Interviewer: The target is a helix-turn-helix transcriptional regulator from Mycobacteriales, possibly a single domain of it: MRQPVTRIADYRRPHYERPIPGRPVAPGVERQQPVVPTAPPLRKPKLSRREVEVLMAWLAADSKEEAAEALFIAASTVSTHLARIRAKYTAVGRPAPTKTHLLARALQDGITRLEDW

The starting minibinder is: SNMTQPDKIAYAFAAVILGRQFVPSVRRKMGGGGSRRSQRLARELERLDDEIFRLAERAQRAYAAGDYGATARLLRQIERLLARAERVVAKLRQ

Predicted starting complex, target first:
């Protein structure tokens, strides 16, 4: 008696006859992201669609004035939104006092990825 | 503070992204041509940026593979290249 062909290791791959019971799920490597898969779950703040838009425009800009221009709003409105975004991150225990911290949070939370830049 | 190792790595990738923000500005300035000196400096910036991006992709892959030592070494390499790029940008703005 002999096995059809595929070694035990290969039964994880279908040798082209359909995958078999064992999806060889090595789910260990997910789609690459610019930040680590975190072992503990992250507490994500609930950002509105508008807050995400303001955050992204500001992360792409050299100044709040540039972000405001891109969004067709006042610079003071950008500042107000950023303050709310930072407060929401502080409220979930993940403060983001600088632009670099906010971008790190956006990368961790999947709001943006390395290749978007 | 709440800077865990994953937080430090995410912060480092963020710093790379922000450190590359010279690229759109330089590209706009050089779109109209320029002196031979300016063209040479712009080509050097393009080479530096291409290398930074390739190292960032390698660091991302090393990180996904759990090789945190390689990740850290690659991020430090990128930081040195960003510092060099800053000096070239300063020359372009003279």
């Amino acid at each position: 008696m002999r096995q059809p062909v595929t070694r035990i290791a290969d039964y994880r791959r279908p040798h082209y006859e359909r995958p078999i019971p064992g999806r060889p799920v090595a789910p260990g490597v997910e789609r690459q992201q610019p930040v680590v898969p975190t072992a503990p779950p992250l507490r994500k703040p609930k950002l509105s669609r508008r807050e995400v838009e303001v955050l992204m425009a500001w992360l792409a800009a050299d100044s709040k004035e540039e972000a405001a221009e891109a969004l067709f709003i006042a610079a003071s409105t950008v500042s107000t939104h950023l303050a709310r975004i930072r407060a929401k991150y502080t409220a979930v225990g993940r403060p983001a006092p600088t632009k670099t911290h906010l971008l790190a949070r956006a990368l961790q939370d999947g709001i943006t990825r390395l290749e978007d830049w | 503070s709440n800077m865990t190792q994953p937080d430090k790595i995410a912060y480092a990738f963020a710093a790379v992204i922000l450190g590359r923000q010279f690229v759109p500005s330089v590209r706009r300035k050089m779109g109209g041509g320029g002196s031979r000196r300016s063209q040479r400096l712009a080509r050097e910036l393009e080479r530096l940026d291409d290398e930074i991006f390739r190292l960032a992709e390698r660091a991302q892959r090393a990180y996904a593979a759990g090789d945190y030592g390689a990740t850290a070494r690659l991020l430090r390499q990128i930081e040195r290249l960003l510092a060099r790029a800053e000096r070239v940008v300063a020359k372009l703005r003279q």

Designer: Every structure and outcome here is a computed prediction, with nothing measured in a lab.

Interviewer: Is binding lower or higher after the binder swaps R20F/A56L?

Designer: Far lower, by prediction. R20, on the binder's first helix, hydrogen-bonds to the backbone of target W117, which a phenylalanine side chain cannot do. On the second helix, L56 loses alanine's faint touch on target L114, and the binder shifts. The lost bond may matter, but neither swap is tested alone. The starting design stays.

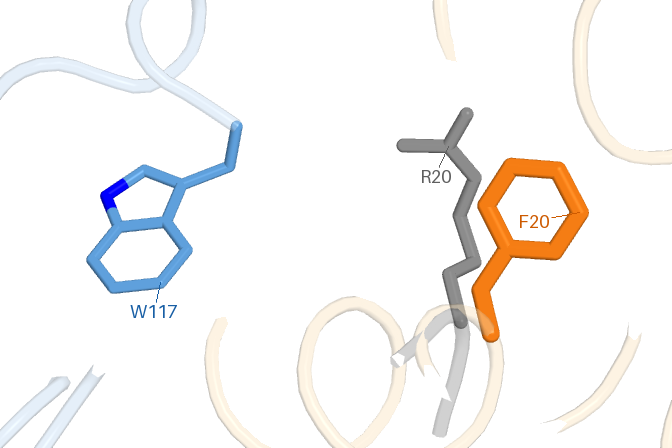
R20F beside target W117, with the old side chain gray, the new one orange and the target blue. Dashes in these pictures mark polar contacts in a single prediction; the text follows the consensus of the predictions, so the two can differ.

Interviewer: Would I9T/Y11I compromise the binder's hold?

Designer: Yes, likely severely. Binder Y11 rests against target T100 and H101, whereas isoleucine meets H101 and A104 in a shifted pose. Position 9 has no lasting target contact either way. Perhaps a short, branched side chain cannot cover the surface that the broad ring does, though I9T may contribute.

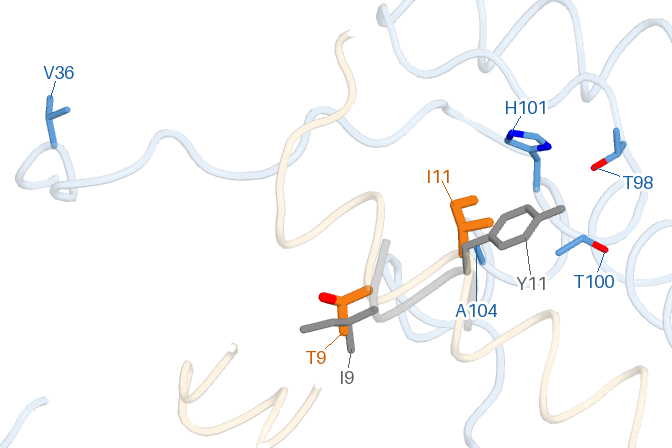
Y11I and I9T with target V36, T98, T100, H101 and A104.

Interviewer: Would the R20T/Y63K mutant outcompete the starting design for the target?

Designer: No, it is predicted to lose badly. It cannot be placed reliably on the target, so its contacts are unknown. Binder Y63 has no stable contact to lose, while R20 has its bond to target W117. Both mutants replacing R20 fare poorly, which points toward that arginine without isolating it.

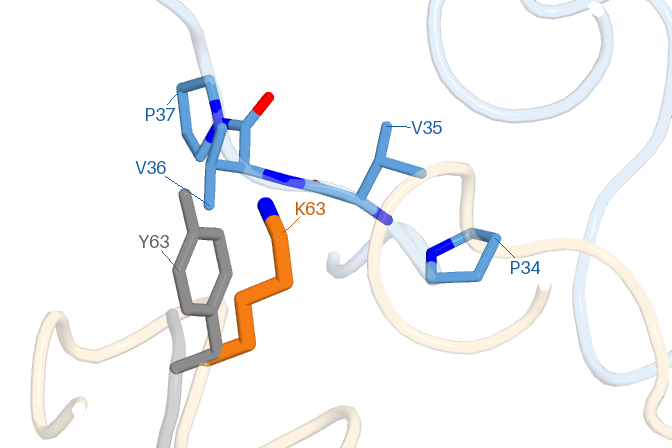
Y63K laid onto the earlier pose, near target P34, V35, V36 and P37.

Interviewer: Does binding rise or fall with F13Y/A56F?

Designer: Predicted binding falls sharply. Binder positions 13 and 56 still only graze target L107 and L114, respectively, but the pose moves and binder I17 comes away from target L107. The added bulk may disturb the neighbouring hydrophobic fit while offering little of its own.

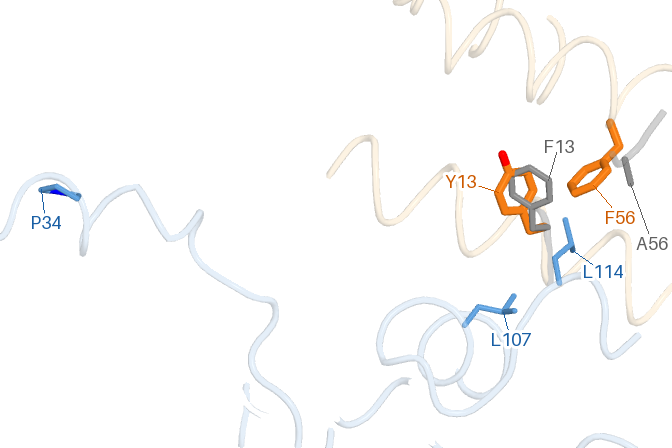
F13Y and A56F with target P34, L107 and L114.

Interviewer: Would E57R/Y63L loosen the hold?

Designer: Unlikely; the modelled hold stays about the same. The new arginine just brushes target L114, and binder position 63 has no persistent contact as either residue. Despite a shift in pose, these positions seem peripheral enough to accept a charge reversal and a lost ring. The swaps are not kept.

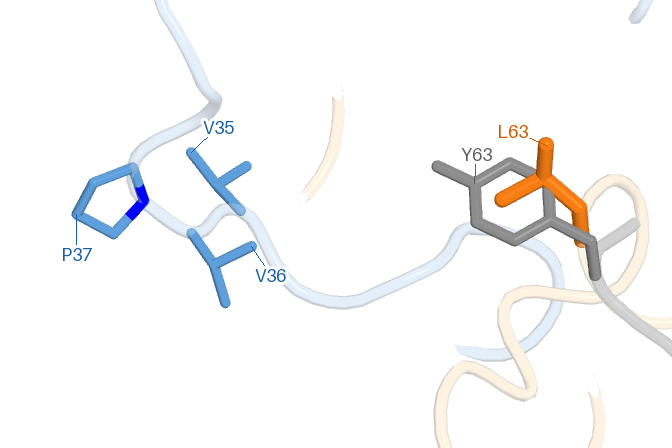
Y63L near target V35, V36 and P37.

Interviewer: Would Q60A/A64L beat the starting design?

Designer: No, it is expected to lose by a wide margin. Binder Q60 lies against target L114, which the shorter alanine hardly reaches. L64 adds no lasting contact, and the pose shifts. Lost packing is one possible cause, and extra bulk at 64 is another.

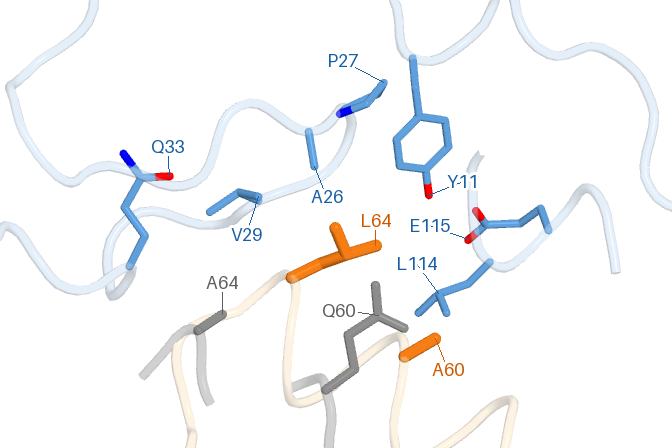
Q60A and A64L with target residues including Q33, L114 and E115.

Interviewer: Is binding lower or higher after P24R/R80K?

Designer: Higher, in the prediction. Binder P24 has no stable target contact, but arginine there hydrogen-bonds to the backbone of target W117 as the pose adjusts. Removing proline may also steady the first helix. Position 80, on the third helix, engages the target in neither form, so P24R is the likelier contributor, though unproven. Both swaps carry forward into the best design so far.

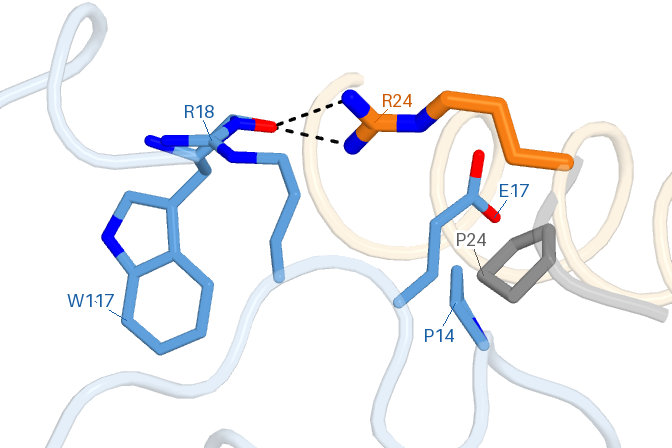
P24R with target P14, E17, R18 and W117, the old binder laid onto the new pose.

Interviewer: Would L18W/R24W compromise that design's hold?

Designer: Yes, the computed hold is much weaker. Binder L18 nestles against target K99, T100 and L103. Tryptophan keeps those, reaches L59 and hydrogen-bonds to T100. However, the pose shifts, binder A14 leaves target T100, and binder A56 leaves target L114. W24 also loses the bond to target W117, although binder Q21 gains one. The large ring at 18 may be making its contacts at the expense of the helix's seating.

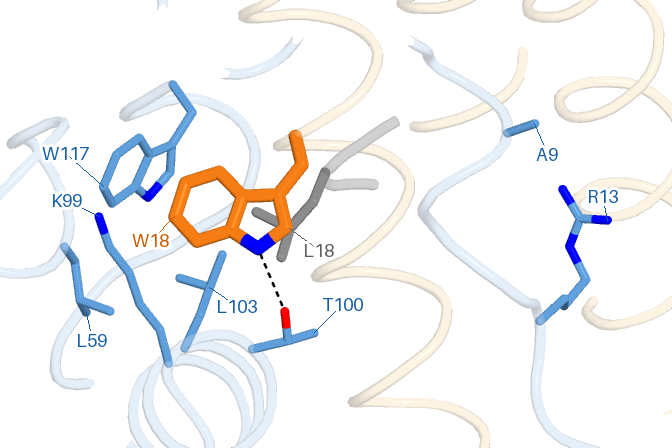
L18W with target residues including L59, K99, T100 and L103.

Interviewer: Would A14L/G19Y outcompete the best design so far?

Designer: No, it is predicted to fall far behind. Binder A14 fits against target T100, L103 and A104; leucine loses A104, and Y19 finds no steady partner. In the shifted pose, binder D7, A10 and Y11 lose target R105, A104 and T100, respectively. Binder F13 and F53 gain target L114, and F53 also gains W117, apparently without compensating. This suggests that position 14 has little room to spare.

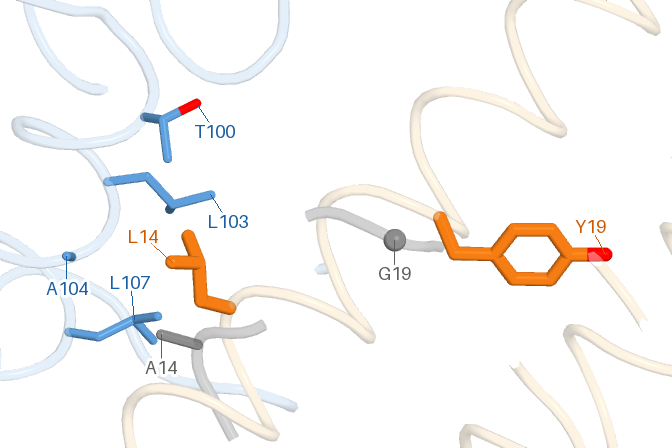
A14L and G19Y with target T100, L103, A104 and L107, the old binder laid onto the new pose.

Interviewer: Which way does binding go with D7T/R93D?

Designer: Down, as modelled. Binder D7 forms a salt bridge with target R105 and a hydrogen bond to Q108, and neutral threonine keeps only the latter. Position 93 has no regular contact. With the shift in pose, binder Y11 gains target A104 and binder F13 gains target L114, while binder A14 loses target T100. The missing charge pair is a plausible cause.

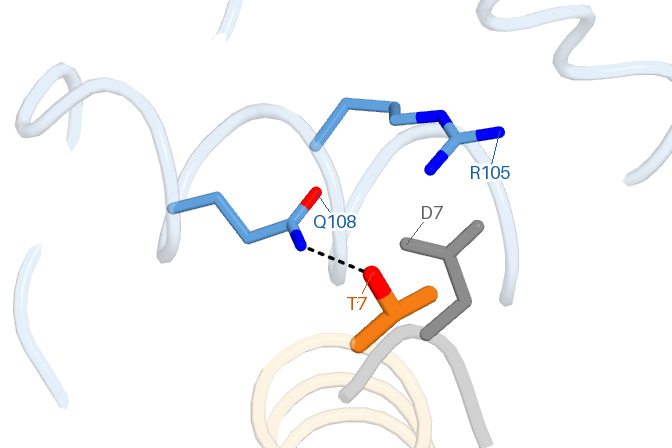
D7T with target R105 and Q108.

Interviewer: Would Q39H/D49L weaken the hold?

Designer: Unlikely; it is predicted to tighten. Neither of these second-helix positions has a lasting target contact before or after. The pose shifts and binder F13 settles against target L114, while binder A56 and Q60 leave it and binder R24 loses its bond to target W117. The contacts do not explain the gain. Both swaps join the best design so far.

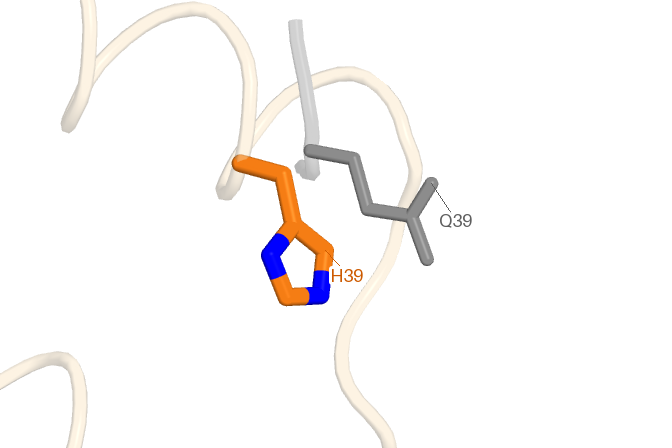
Q39H, the old binder laid onto the new pose, with no target residue close enough to draw.

Interviewer: Would D7E/F13Y win out over that design?

Designer: Plausibly not; they are predicted to be evenly matched. Binder E7 keeps the salt bridge to target R105 but drops the hydrogen bond to Q108, which suggests that charge matters more here. Y13 lies against target L114 as phenylalanine does, though the pose shifts. That casts suspicion on A56F in the earlier F13Y/A56F mutant, albeit in a different background.

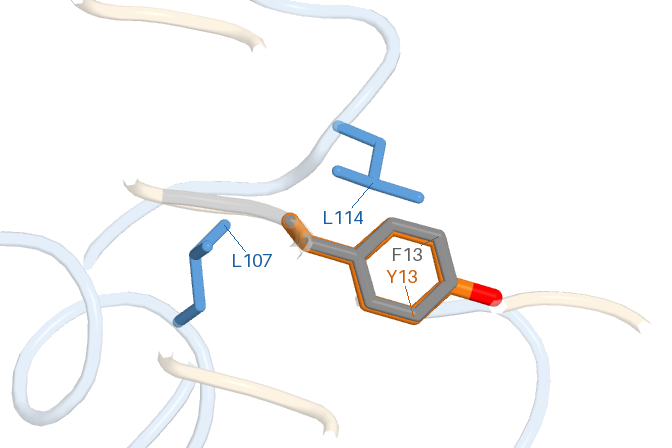
F13Y with target L107 and L114, the old binder laid onto the new pose.

Interviewer: Is binding lower or higher after L18W/R28I?

Designer: Lower, by prediction. The binder takes a different pose, with W18 keeping leucine's partners, hydrogen-bonding to target T100 and adding the target's A9, Y11, R12, L59 and W117. Meanwhile, replacing binder R28 removes a salt bridge with target D62. Either swap could be responsible, but both mutants carrying W18 fare worse despite its wider reach.

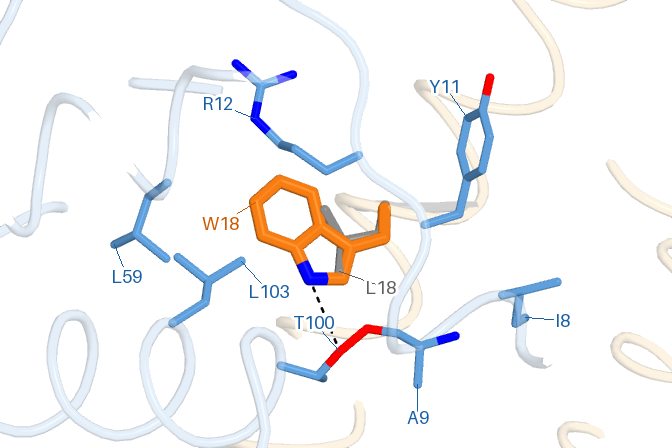
L18W with target I8, A9, Y11, R12, L59, T100 and L103, the old binder laid onto the new pose.

Interviewer: Would P6N/F13I compromise the hold?

Designer: Unlikely; the expected hold is essentially unchanged. Binder position 6 only skims target Q108 either way. I13 leans on target L107 instead of L114, and binder F53 takes up L114. The hydrophobic patch stays covered, which may be why the exchange is tolerated.

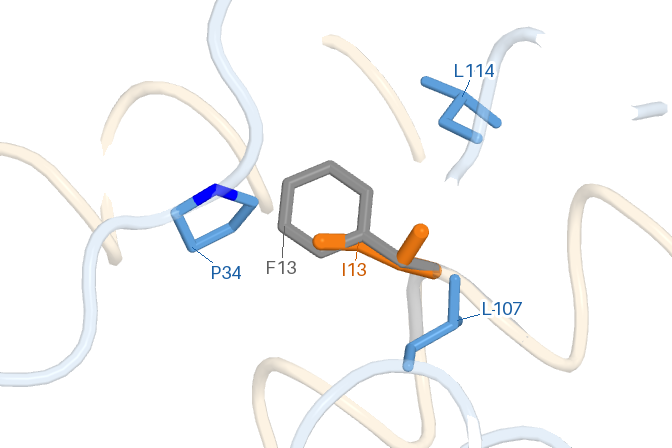
F13I with target P34, L107 and L114, the old binder laid onto the new pose.

Interviewer: Would Q5M/A70R outcompete the best design so far?

Designer: Plausibly not; the prediction puts them about level. Neither binder position 5, near the N-terminus, nor 70, on the third helix, makes a sustained target contact before or after, so their chemistry probably has little bearing on the interface.

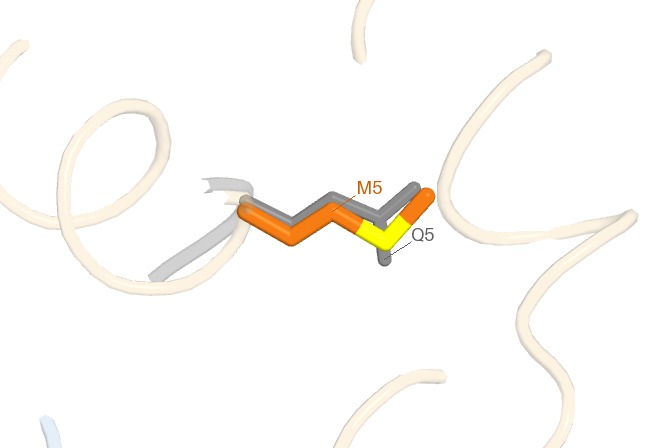
Q5M, with no target residue close enough to draw.

Interviewer: Does I17R/S25A raise or lower binding?

Designer: It lowers predicted binding. Binder R17 still lies against target L103 and W117, but brings a charge to a greasy surface that should suit isoleucine better. Alanine at 25 gives up serine's hydrogen bond to target D62. Binder Q21 gains a bond to the backbone of target A61, apparently too little to offset these changes.

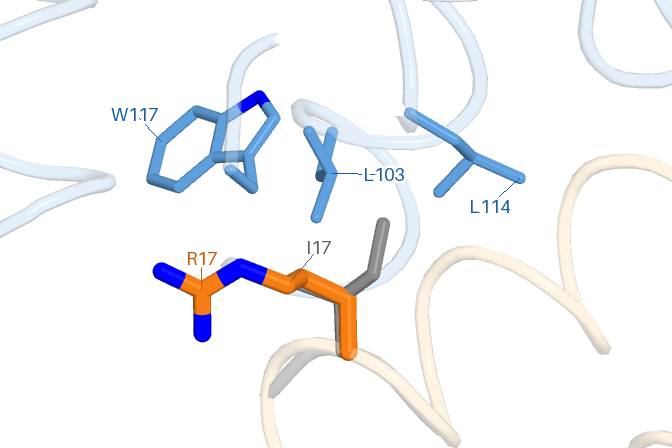
I17R with target L103, L114 and W117, the old binder laid onto the new pose.

Interviewer: Would Q5F/S25F loosen the hold?

Designer: Unlikely; the computed hold is much the same. Binder F5 finds no steady partner, and F25 rests against target D62 in a shifted pose, replacing the hydrogen bond. That bond therefore looks replaceable, which points toward I17R in the previous mutant, although phenylalanine may compensate in a way alanine cannot.

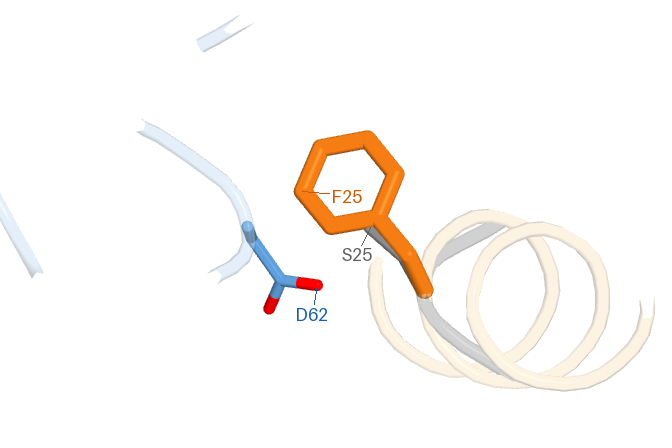
S25F with target D62, the old binder laid onto the new pose.

Interviewer: Would F13K/S38T beat the best design so far?

Designer: Plausibly not; they look evenly matched in the prediction. Binder K13 still contacts target L114, presumably through its hydrocarbon stem, and binder F53 joins it there. Position 38 has no stable contact. The pose shifts and binder S25 loses its bond to target D62, again with no evident net cost.

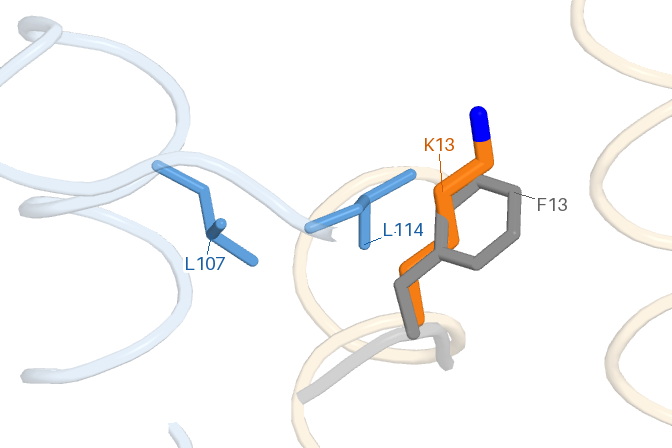
F13K with target L107 and L114.

Interviewer: Which design comes out best overall?

Designer: The one carrying P24R/Q39H/D49L/R80K, with a confidently modelled interface and far better predicted binding than the start. Its sequence is: SNMTQPDKIAYAFAAVILGRQFVRSVRRKMGGGGSRRSHRLARELERLLDEIFRLAERAQRAYAAGDYGATARLLRQIEKLLARAERVVAKLRQ

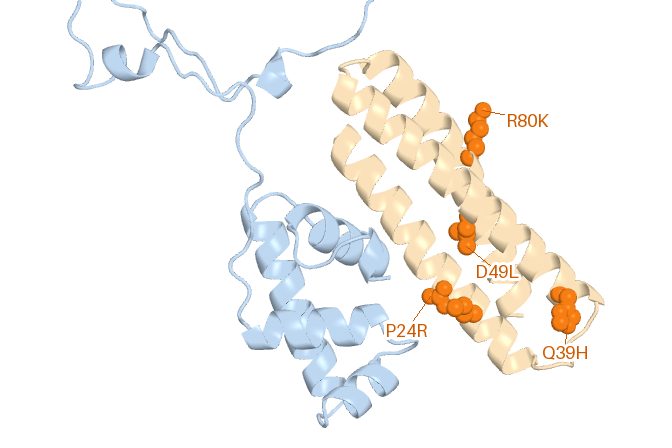
The whole final complex, target pale blue and binder pale orange, with side chains that differ from the start as orange spheres.

Interviewer: What does this target want from a binder?

Designer: The predictions favor one helix with a closely fitted hydrophobic face and charged partners toward its ends. In the middle, small binder residues A10 and A14 sit against target A104, and aromatic Y11 covers target T100 and H101. Aliphatic I17 meets target L103 and W117, while L18 meets target K99, T100 and L103. At one end, an acid at binder position 7 pairs with target R105. Toward the other, binder Q21 bonds to the backbone of target L59, and binder S25 and R28 engage target D62. Binder positions 13 and 25 accept some variety.

The predictions also favor keeping binder R20 and the four adopted swaps, although none has a steady target contact in the final complex. They disfavor extra bulk at 14, 18 or 56, a charge at 17, losing the ring at 11, and giving up either salt bridge. Because the swaps all come in pairs, each of these preferences remains an inference.